The target is a bacterial transcriptional regulator of the DeoR family, possibly a single domain of it.

Target sequence: MFAEERKSKIAQMIKEGKSVKVNELAKLFGVSESTIRRDLNELESLGIVKRTHGGAVNNFATTFELSFAEKEDRFAKEKEYIGKLAAKYIEDGDTIILDSGTTTQYIARNIKAKNVIVITNSVNIANELSNREDIEVIVTGGVIRSKTKALVGDITQSTLKQFRCDKAFIAANGVSIEFGVTTPTHLEAAVKRTMIENAKEVFLVADSSKFGQVTFALICPVDRLNNYIITDKMDEKQKQEFKALGVEVITE

Starting minibinder sequence: SFDDLTPFEAILRMQENFADYEENGNEDAYDDLEEMFNFYMDEDGDGDRDGDDDSPEARRRRRRRRRILAALAAAYLARLRRLRRRRQ

Here is the predicted structure of the unmutated complex.
């Protein structure tokens, strides 16, 4: 049994109202107690469970949001791959929107097209590009969310509405055919919807760990995406599910 | 009825109830969200949104779906309860 499947089953048992004990889980799954403790610590760090002295209980508190700094180290190779791949879709003369996100930061690092205009709500992307004399950067303004370094609010949205861009590269925290494309806060979700509405082509960029995840705020249904998802890997069955909704999944 | 909602429709309704309460103070929106939470917390409610498949895998998938919706409803309620206390 894969470690991710084991962790999912543990989370399910706890959500069904069970308190769980390390020794019982070790026997059930045929692994060491140290393996189970590691699983429970990971689930607690994600806000899914609350640790007790010998196990865990259900945690209904909402906080599945990691800071920008915490996300930078997670899946860094996958994000770099996606960033390089997504940057190939940026053409000379494009006006693009780069959404706030650790994955979209890698897109910014890898822009090679000439005469590109970048509109962003990301303090980190604006900083990344600030010394690129070959790229014009428009920063939206708005109120900074210190945790994500994203600019949000009415000024952010009204700035985005002044432009009709060629392409938008959107980050998300959850991508689920059933539940839609999601992010942790409604303020960020509103900005992302505005980005989608103001670009001719929309590329959702998300590493494979985001698929099947659901977070607090809905951005849009998957079938309302403008045609493209860029990710590091996806099996053929799942690619066909997205294609049936009119969404092309780009992995290479 | 909440049984008729797809997962996407359920989340959208939760967001609409949250916004209505936040903007207008509509207590019916608070009550609706609380009813949604209670509905999705009830593990005996086997919705037929994915058809009448009664396999163990289908039952597990329906239960997972309901737990995710219950957790989201709880998150919206926690925020509304904070707003409600401040509006007094």

All structures and binding outcomes described here come from computational prediction, and none has been measured.

Step 1 makes I11F in the binder's first helix, and predicted affinity is much higher than for the starting design. Ile11 lies against the target's Phe179 and Leu218. Phe11 keeps both and also reaches Thr182 and Phe216, so the larger ring probably fills a hydrophobic space that isoleucine leaves partly empty. The binder settles into a different position as well: its Leu12 meets the target's Leu218, its Ala75 meets Phe60, and its Leu72 moves from Phe216 to Phe179. This variant becomes the reference, the design on which further substitutions are made and against which they are judged.

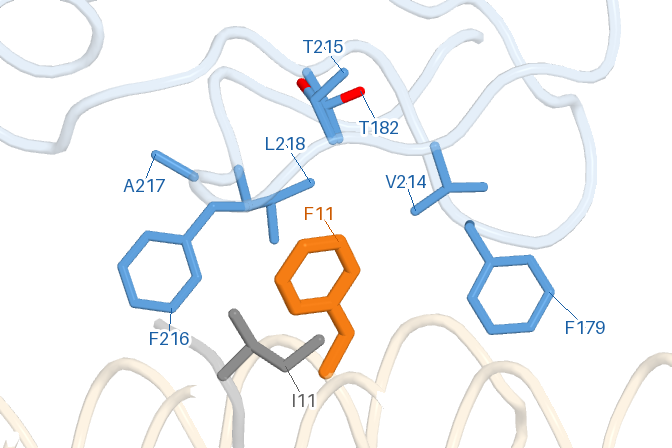
The I11F site, with the old side chain in gray, the new one in orange and target residues, including Phe179, Thr182, Phe216 and Leu218, in blue. In every panel, a dashed line is a polar contact in that particular model; the description keeps to bonds found in a majority of the models.

In step 2, L12Q leaves predicted affinity about the same. Leu12, in the first helix, rests on the target's Leu218, whereas the polar glutamine only grazes it. The binder moves, bringing its Phe8 against the target's Cys220 and taking its Ala74 and Ala75 away from Phe60. The leucine contact appears dispensable, but glutamine offers no advantage and is not kept.

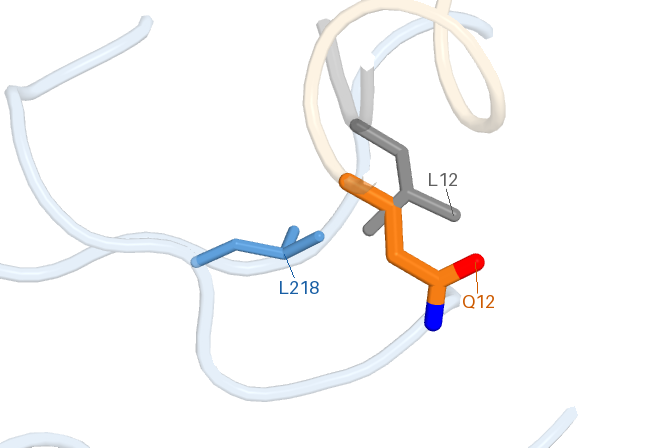
L12Q beside the target's Leu218.

Step 3, Q15E+A70H, is computed to be strongly unfavorable. In the reference, Gln15 of the first helix hydrogen-bonds to the target's His186 and to the backbone of Leu218, and also lies against Leu218. Ala70, in the third helix, only brushes the target's Phe60. The variant cannot be placed reliably, so it has no contacts to compare. Glutamate adds a charge and lacks glutamine's hydrogen-bond donor, which is a plausible cause, although the bulkier His70 may contribute. Both substitutions are dropped.

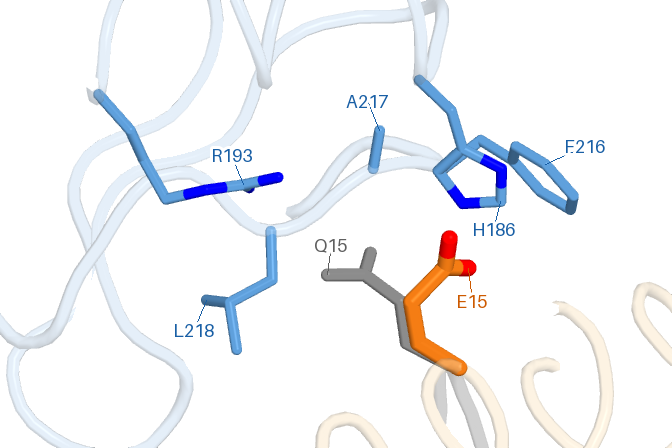
Q15E, overlaid on the reference pose, near the target's His186, Arg193, Phe216 and Leu218.

F8Y+G45A, in step 4, is computed to be roughly neutral. Tyr8 does what Phe8 does in the first helix, forming a backbone-to-backbone hydrogen bond with the target's Glu178 and lying against Leu218 and Pro221. Its hydroxyl finds no new partner. Binder position 45 is in a loop and has no lasting contact with the target as either glycine or alanine. The binder's Ala74 and Ala75 again leave the target's Phe60 at no evident cost. The reference is unchanged.

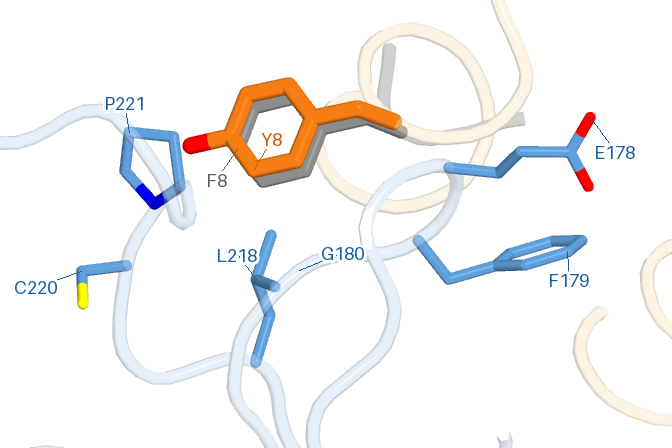
F8Y with the target's Glu178, Phe179, Leu218 and Pro221.

Step 5 introduces I68D, which is predicted to weaken binding. From the third helix, Ile68 covers the target's Phe179 and Val214. Asp68 still touches Phe179 and picks up Phe60, but it loses Val214, and the binder's Ala74 parts from Phe60. A carboxylate pays a price for giving up water, and these nonpolar neighbors offer it nothing in return, which likely explains the decline. Isoleucine stays.

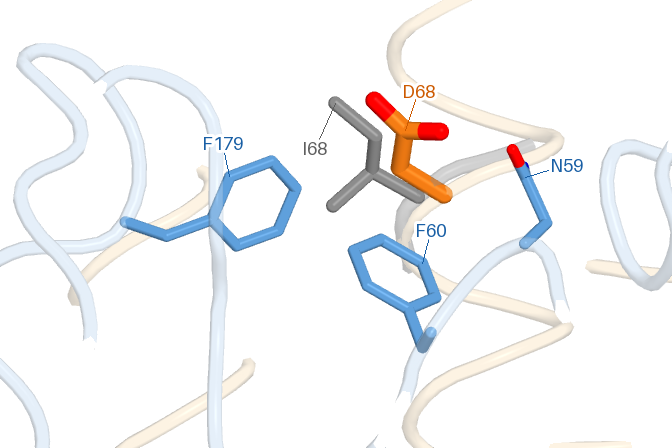
I68D near the target's Asn59, Phe60 and Phe179, with the reference binder overlaid on the new pose.

With A71W+L72F in step 6, predicted affinity is far lower. Both positions are in the third helix, where Ala71 sits against the target's Phe60 and Leu72 against Phe179 and Val214. The variant yields no dependable model of the complex. Adding large rings at adjacent positions that already touch the target may overcrowd the interface, but their separate effects are unknown. Neither is retained.

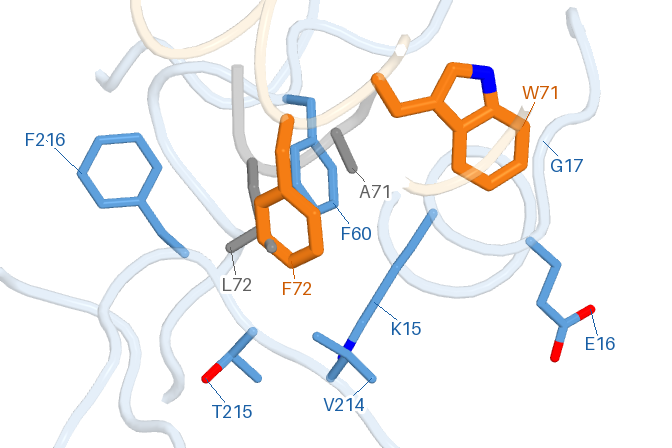
A71W+L72F with the target's Phe60, Val214, Thr215 and Phe216.

Step 7, M41F+R67M, is computed to be unfavorable. Met41, in the binder's second helix, touches the target's Ile48, while Phe41 instead meets the target's Ala11 and Gln12. In the third helix, Arg67 has no persistent target partner, and Met67 reaches the target's Leu46 and Ile48. The binder is displaced, and its Ala75 loses the target's Phe60. The contacts do not clearly explain the result, though they show that new hydrophobic contacts need not improve a design. The pair is discarded.

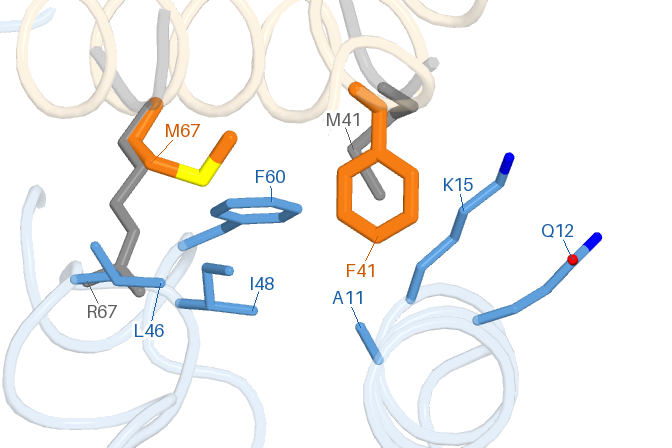
M41F+R67M with the target's Ala11, Gln12, Leu46 and Ile48, the reference binder overlaid on the new pose.

In step 8, Y76F lowers predicted affinity. Tyr76, in the third helix, rests its ring against the target's His186 and Phe216, and hydrogen-bonds to His186 and to the backbone of Phe216. Phe76 preserves the ring contacts but forms neither hydrogen bond, and the binder's Ala71 and Ala75 come away from the target's Phe60. Because the side chains differ only by a hydroxyl, the result suggests that this group helps anchor the helix. The reference keeps its tyrosine.

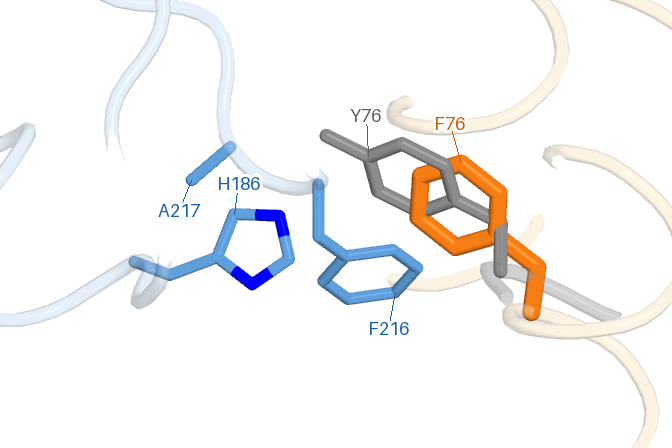
Y76F next to the target's His186, Phe216 and Ala217.

Step 9 is A71P, and it is predicted to weaken binding. Pro71 keeps the alanine's contact with the target's Phe60 and adds Ile48. Next to it, however, the binder's Leu72 loses both Phe179 and Val214, and its Ala74 loses Phe60. Proline cannot donate the backbone hydrogen bond that a helix needs, so it may distort the third helix enough to pull Leu72 off the hydrophobic patch. Alanine remains.

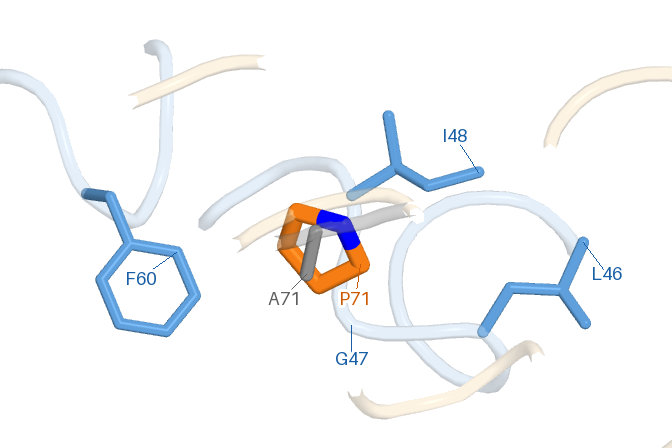
A71P with the target's Leu46, Ile48 and Phe60, the reference binder overlaid on the new pose.

Predicted affinity is much lower for I68F+A78S in step 10. In the reference, Ile68 fits against the target's Phe179 and Val214, while Ala78, farther along the third helix, makes only glancing contact with the target's Lys15. No trustworthy bound arrangement emerges for the variant. Together with I68D, this hints that position 68 needs both nonpolar character and a suitable shape, though an effect of Ser78 cannot be excluded. Neither substitution goes forward.

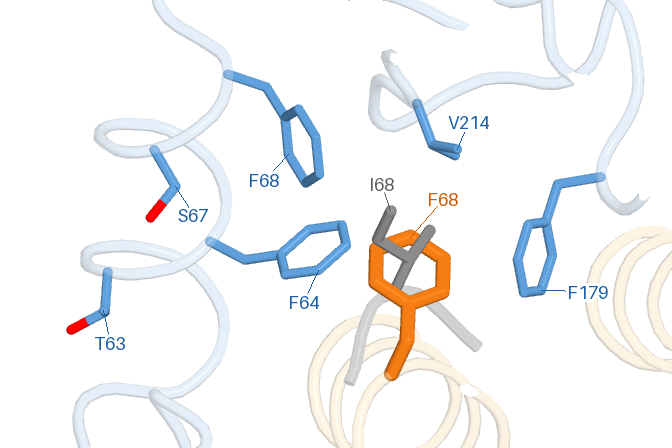
I68F among the target's Phe64, Phe68, Phe179 and Val214.

Step 11 combines A71W+Y76N and is computed to be highly unfavorable. Tryptophan replaces the small side chain facing the target's Phe60. Asparagine replaces the tyrosine that spans His186 and Phe216, and is probably too short to reproduce its ring contacts and hydrogen bonds. The binder's placement is too uncertain to confirm this. A71W also appears in step 6, which makes it suspect, but each time it comes with another substitution that could be responsible. The reference stands.

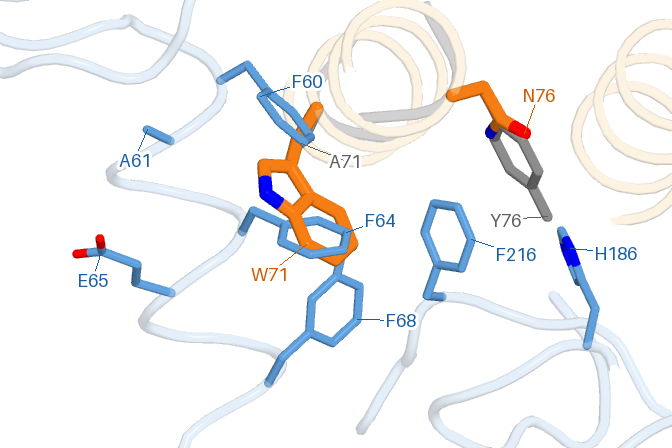
A71W+Y76N, overlaid on the reference pose, near the target's Phe60, Phe64, His186 and Phe216.

In step 12, R81M makes no appreciable difference to predicted affinity. Arg81, late in the third helix, just skims the target's Lys15, and Met81 has no consistent target contact. The binder changes position, and its Ala71, Ala74 and Ala75 all leave the target's Phe60. As in steps 2 and 4, the alanine contacts with Phe60 seem to count for little. The substitution is not adopted.

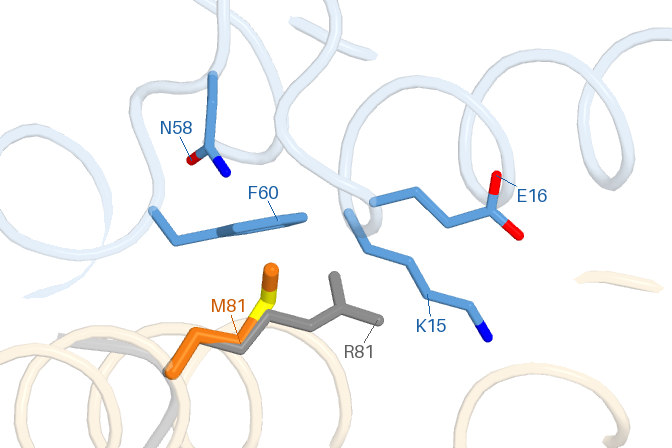
R81M near the target's Lys15, Glu16, Asn58 and Phe60, with the reference binder overlaid on the new pose.

Step 13, Q15L+M41V, is predicted to weaken binding severely. Leucine's side chain cannot form Gln15's hydrogen bonds to the target's His186 and Leu218 backbone, and valine shortens the second-helix side chain that reaches the target's Ile48. The complex is not modelled with enough certainty to read new contacts. Large drops with both Glu15 and Leu15 are consistent with a need for glutamine's amide, although neither is tested alone. The binder keeps Gln15 and Met41.

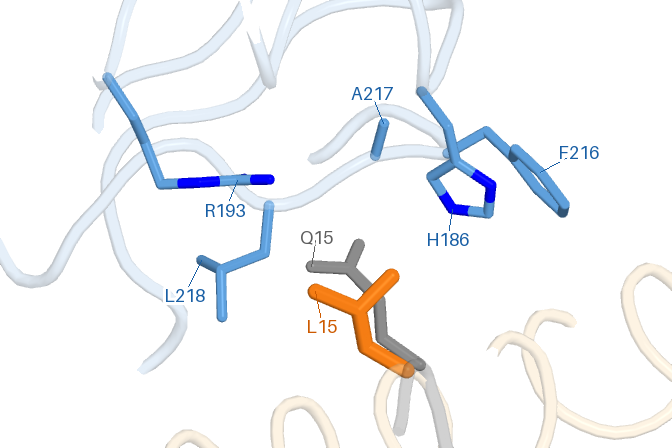
Q15L, overlaid on the reference pose, beside the target's His186, Phe216, Ala217 and Leu218.

A19I+R65N, in step 14, is computed to be favorable. Position 19, in the first helix, has no stable target contact before or after. In the third helix, Arg65 forms a salt bridge with the target's Glu178, whereas Asn65 hydrogen-bonds to Glu178 and lies against Phe179. The binder's Arg61, a turn earlier, now comes against Glu178 and takes over the salt bridge, while its Ala75 loses the target's Phe60. The shorter asparagine may make room for Arg61, giving Glu178 both a charged and a neutral partner. Ile19 could also help indirectly, so the gain belongs to the pair. This variant becomes the reference.

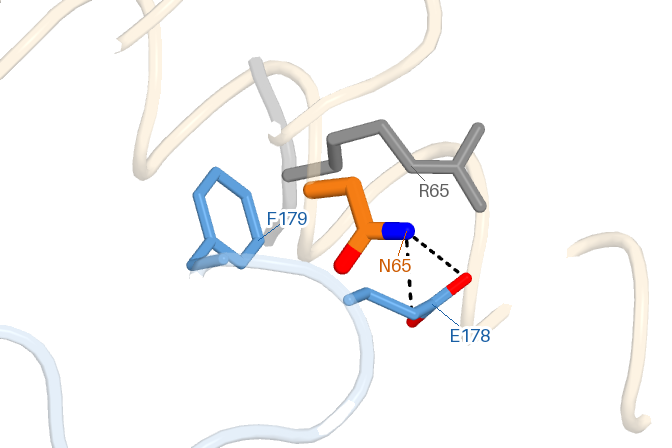
R65N with the target's Glu178 and Phe179.

Step 15 applies Y76Q to that reference, and predicted affinity is lower. Gln76 still touches the target's Phe216, but it loses the tyrosine's contact with His186 and the hydrogen bonds to His186 and the Phe216 backbone. The binder realigns: its Gln15 gains a hydrogen bond to that backbone, its Phe18 meets Phe216, and its Leu72 meets Phe60. Meanwhile, Phe11 loses the target's Phe216, and Gln15 no longer rests against His186. Since neither a ring alone (Phe76) nor a polar group alone (Gln76) matches tyrosine, the site probably wants a hydroxyl held in place by a rigid ring. Tyr76 is retained.

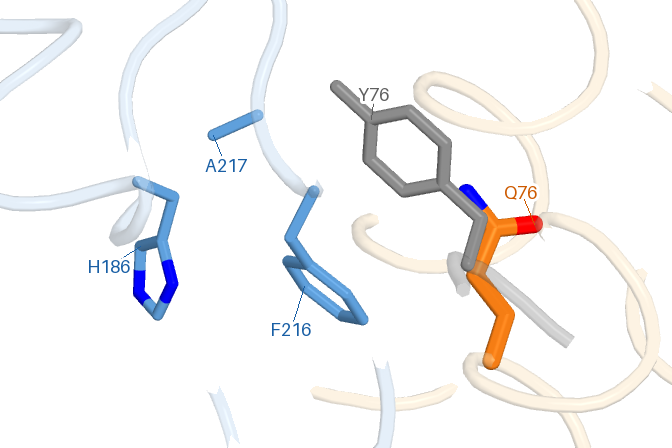
Y76Q facing the target's His186, Phe216 and Ala217.

The best design overall is the one from step 14, which carries I11F+A19I+R65N. Its interface is modelled with confidence, and its predicted affinity is much higher than that of the starting design.

Final sequence: SFDDLTPFEAFLRMQENFIDYEENGNEDAYDDLEEMFNFYMDEDGDGDRDGDDDSPEARRRRRRNRRILAALAAAYLARLRRLRRRRQ

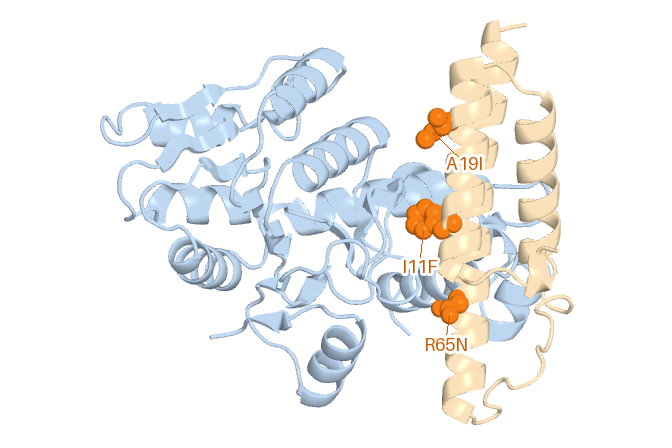
The whole final complex, with the target in pale blue, the binder in pale orange and the side chains that differ from the start as orange spheres.

The predictions favor a binder whose first and third helices cover the target's hydrophobic patch of Phe179, Val214, Phe216 and Leu218. On the binder, phenylalanine at position 11 gives the clearest benefit. The aliphatic Ile68 and Leu72 cover Phe179 and Val214 from the third helix, and position 8 appears to accept phenylalanine or tyrosine against Leu218 and Pro221.

Around that patch, the predictions favor precisely placed polar groups. The binder's Tyr76 and, on less direct evidence, Gln15 are worth keeping for their hydrogen bonds to the target's His186 and to the backbone of Phe216 and Leu218, respectively. The target's Glu178 is well served by the binder's Arg61 and Asn65, an arrangement seen with Ile19 also present. Binder positions 12, 45 and 81 tolerate the substitutions tried, and alanine contacts with the target's Phe60 seem a low priority.

The predictions argue against aspartate at binder position 68, proline at 71 and any of the tested replacements for Tyr76. Larger aromatic residues at 41, 68, 71 and 72, and replacements for Gln15, also fare poorly, although that evidence comes only from paired substitutions.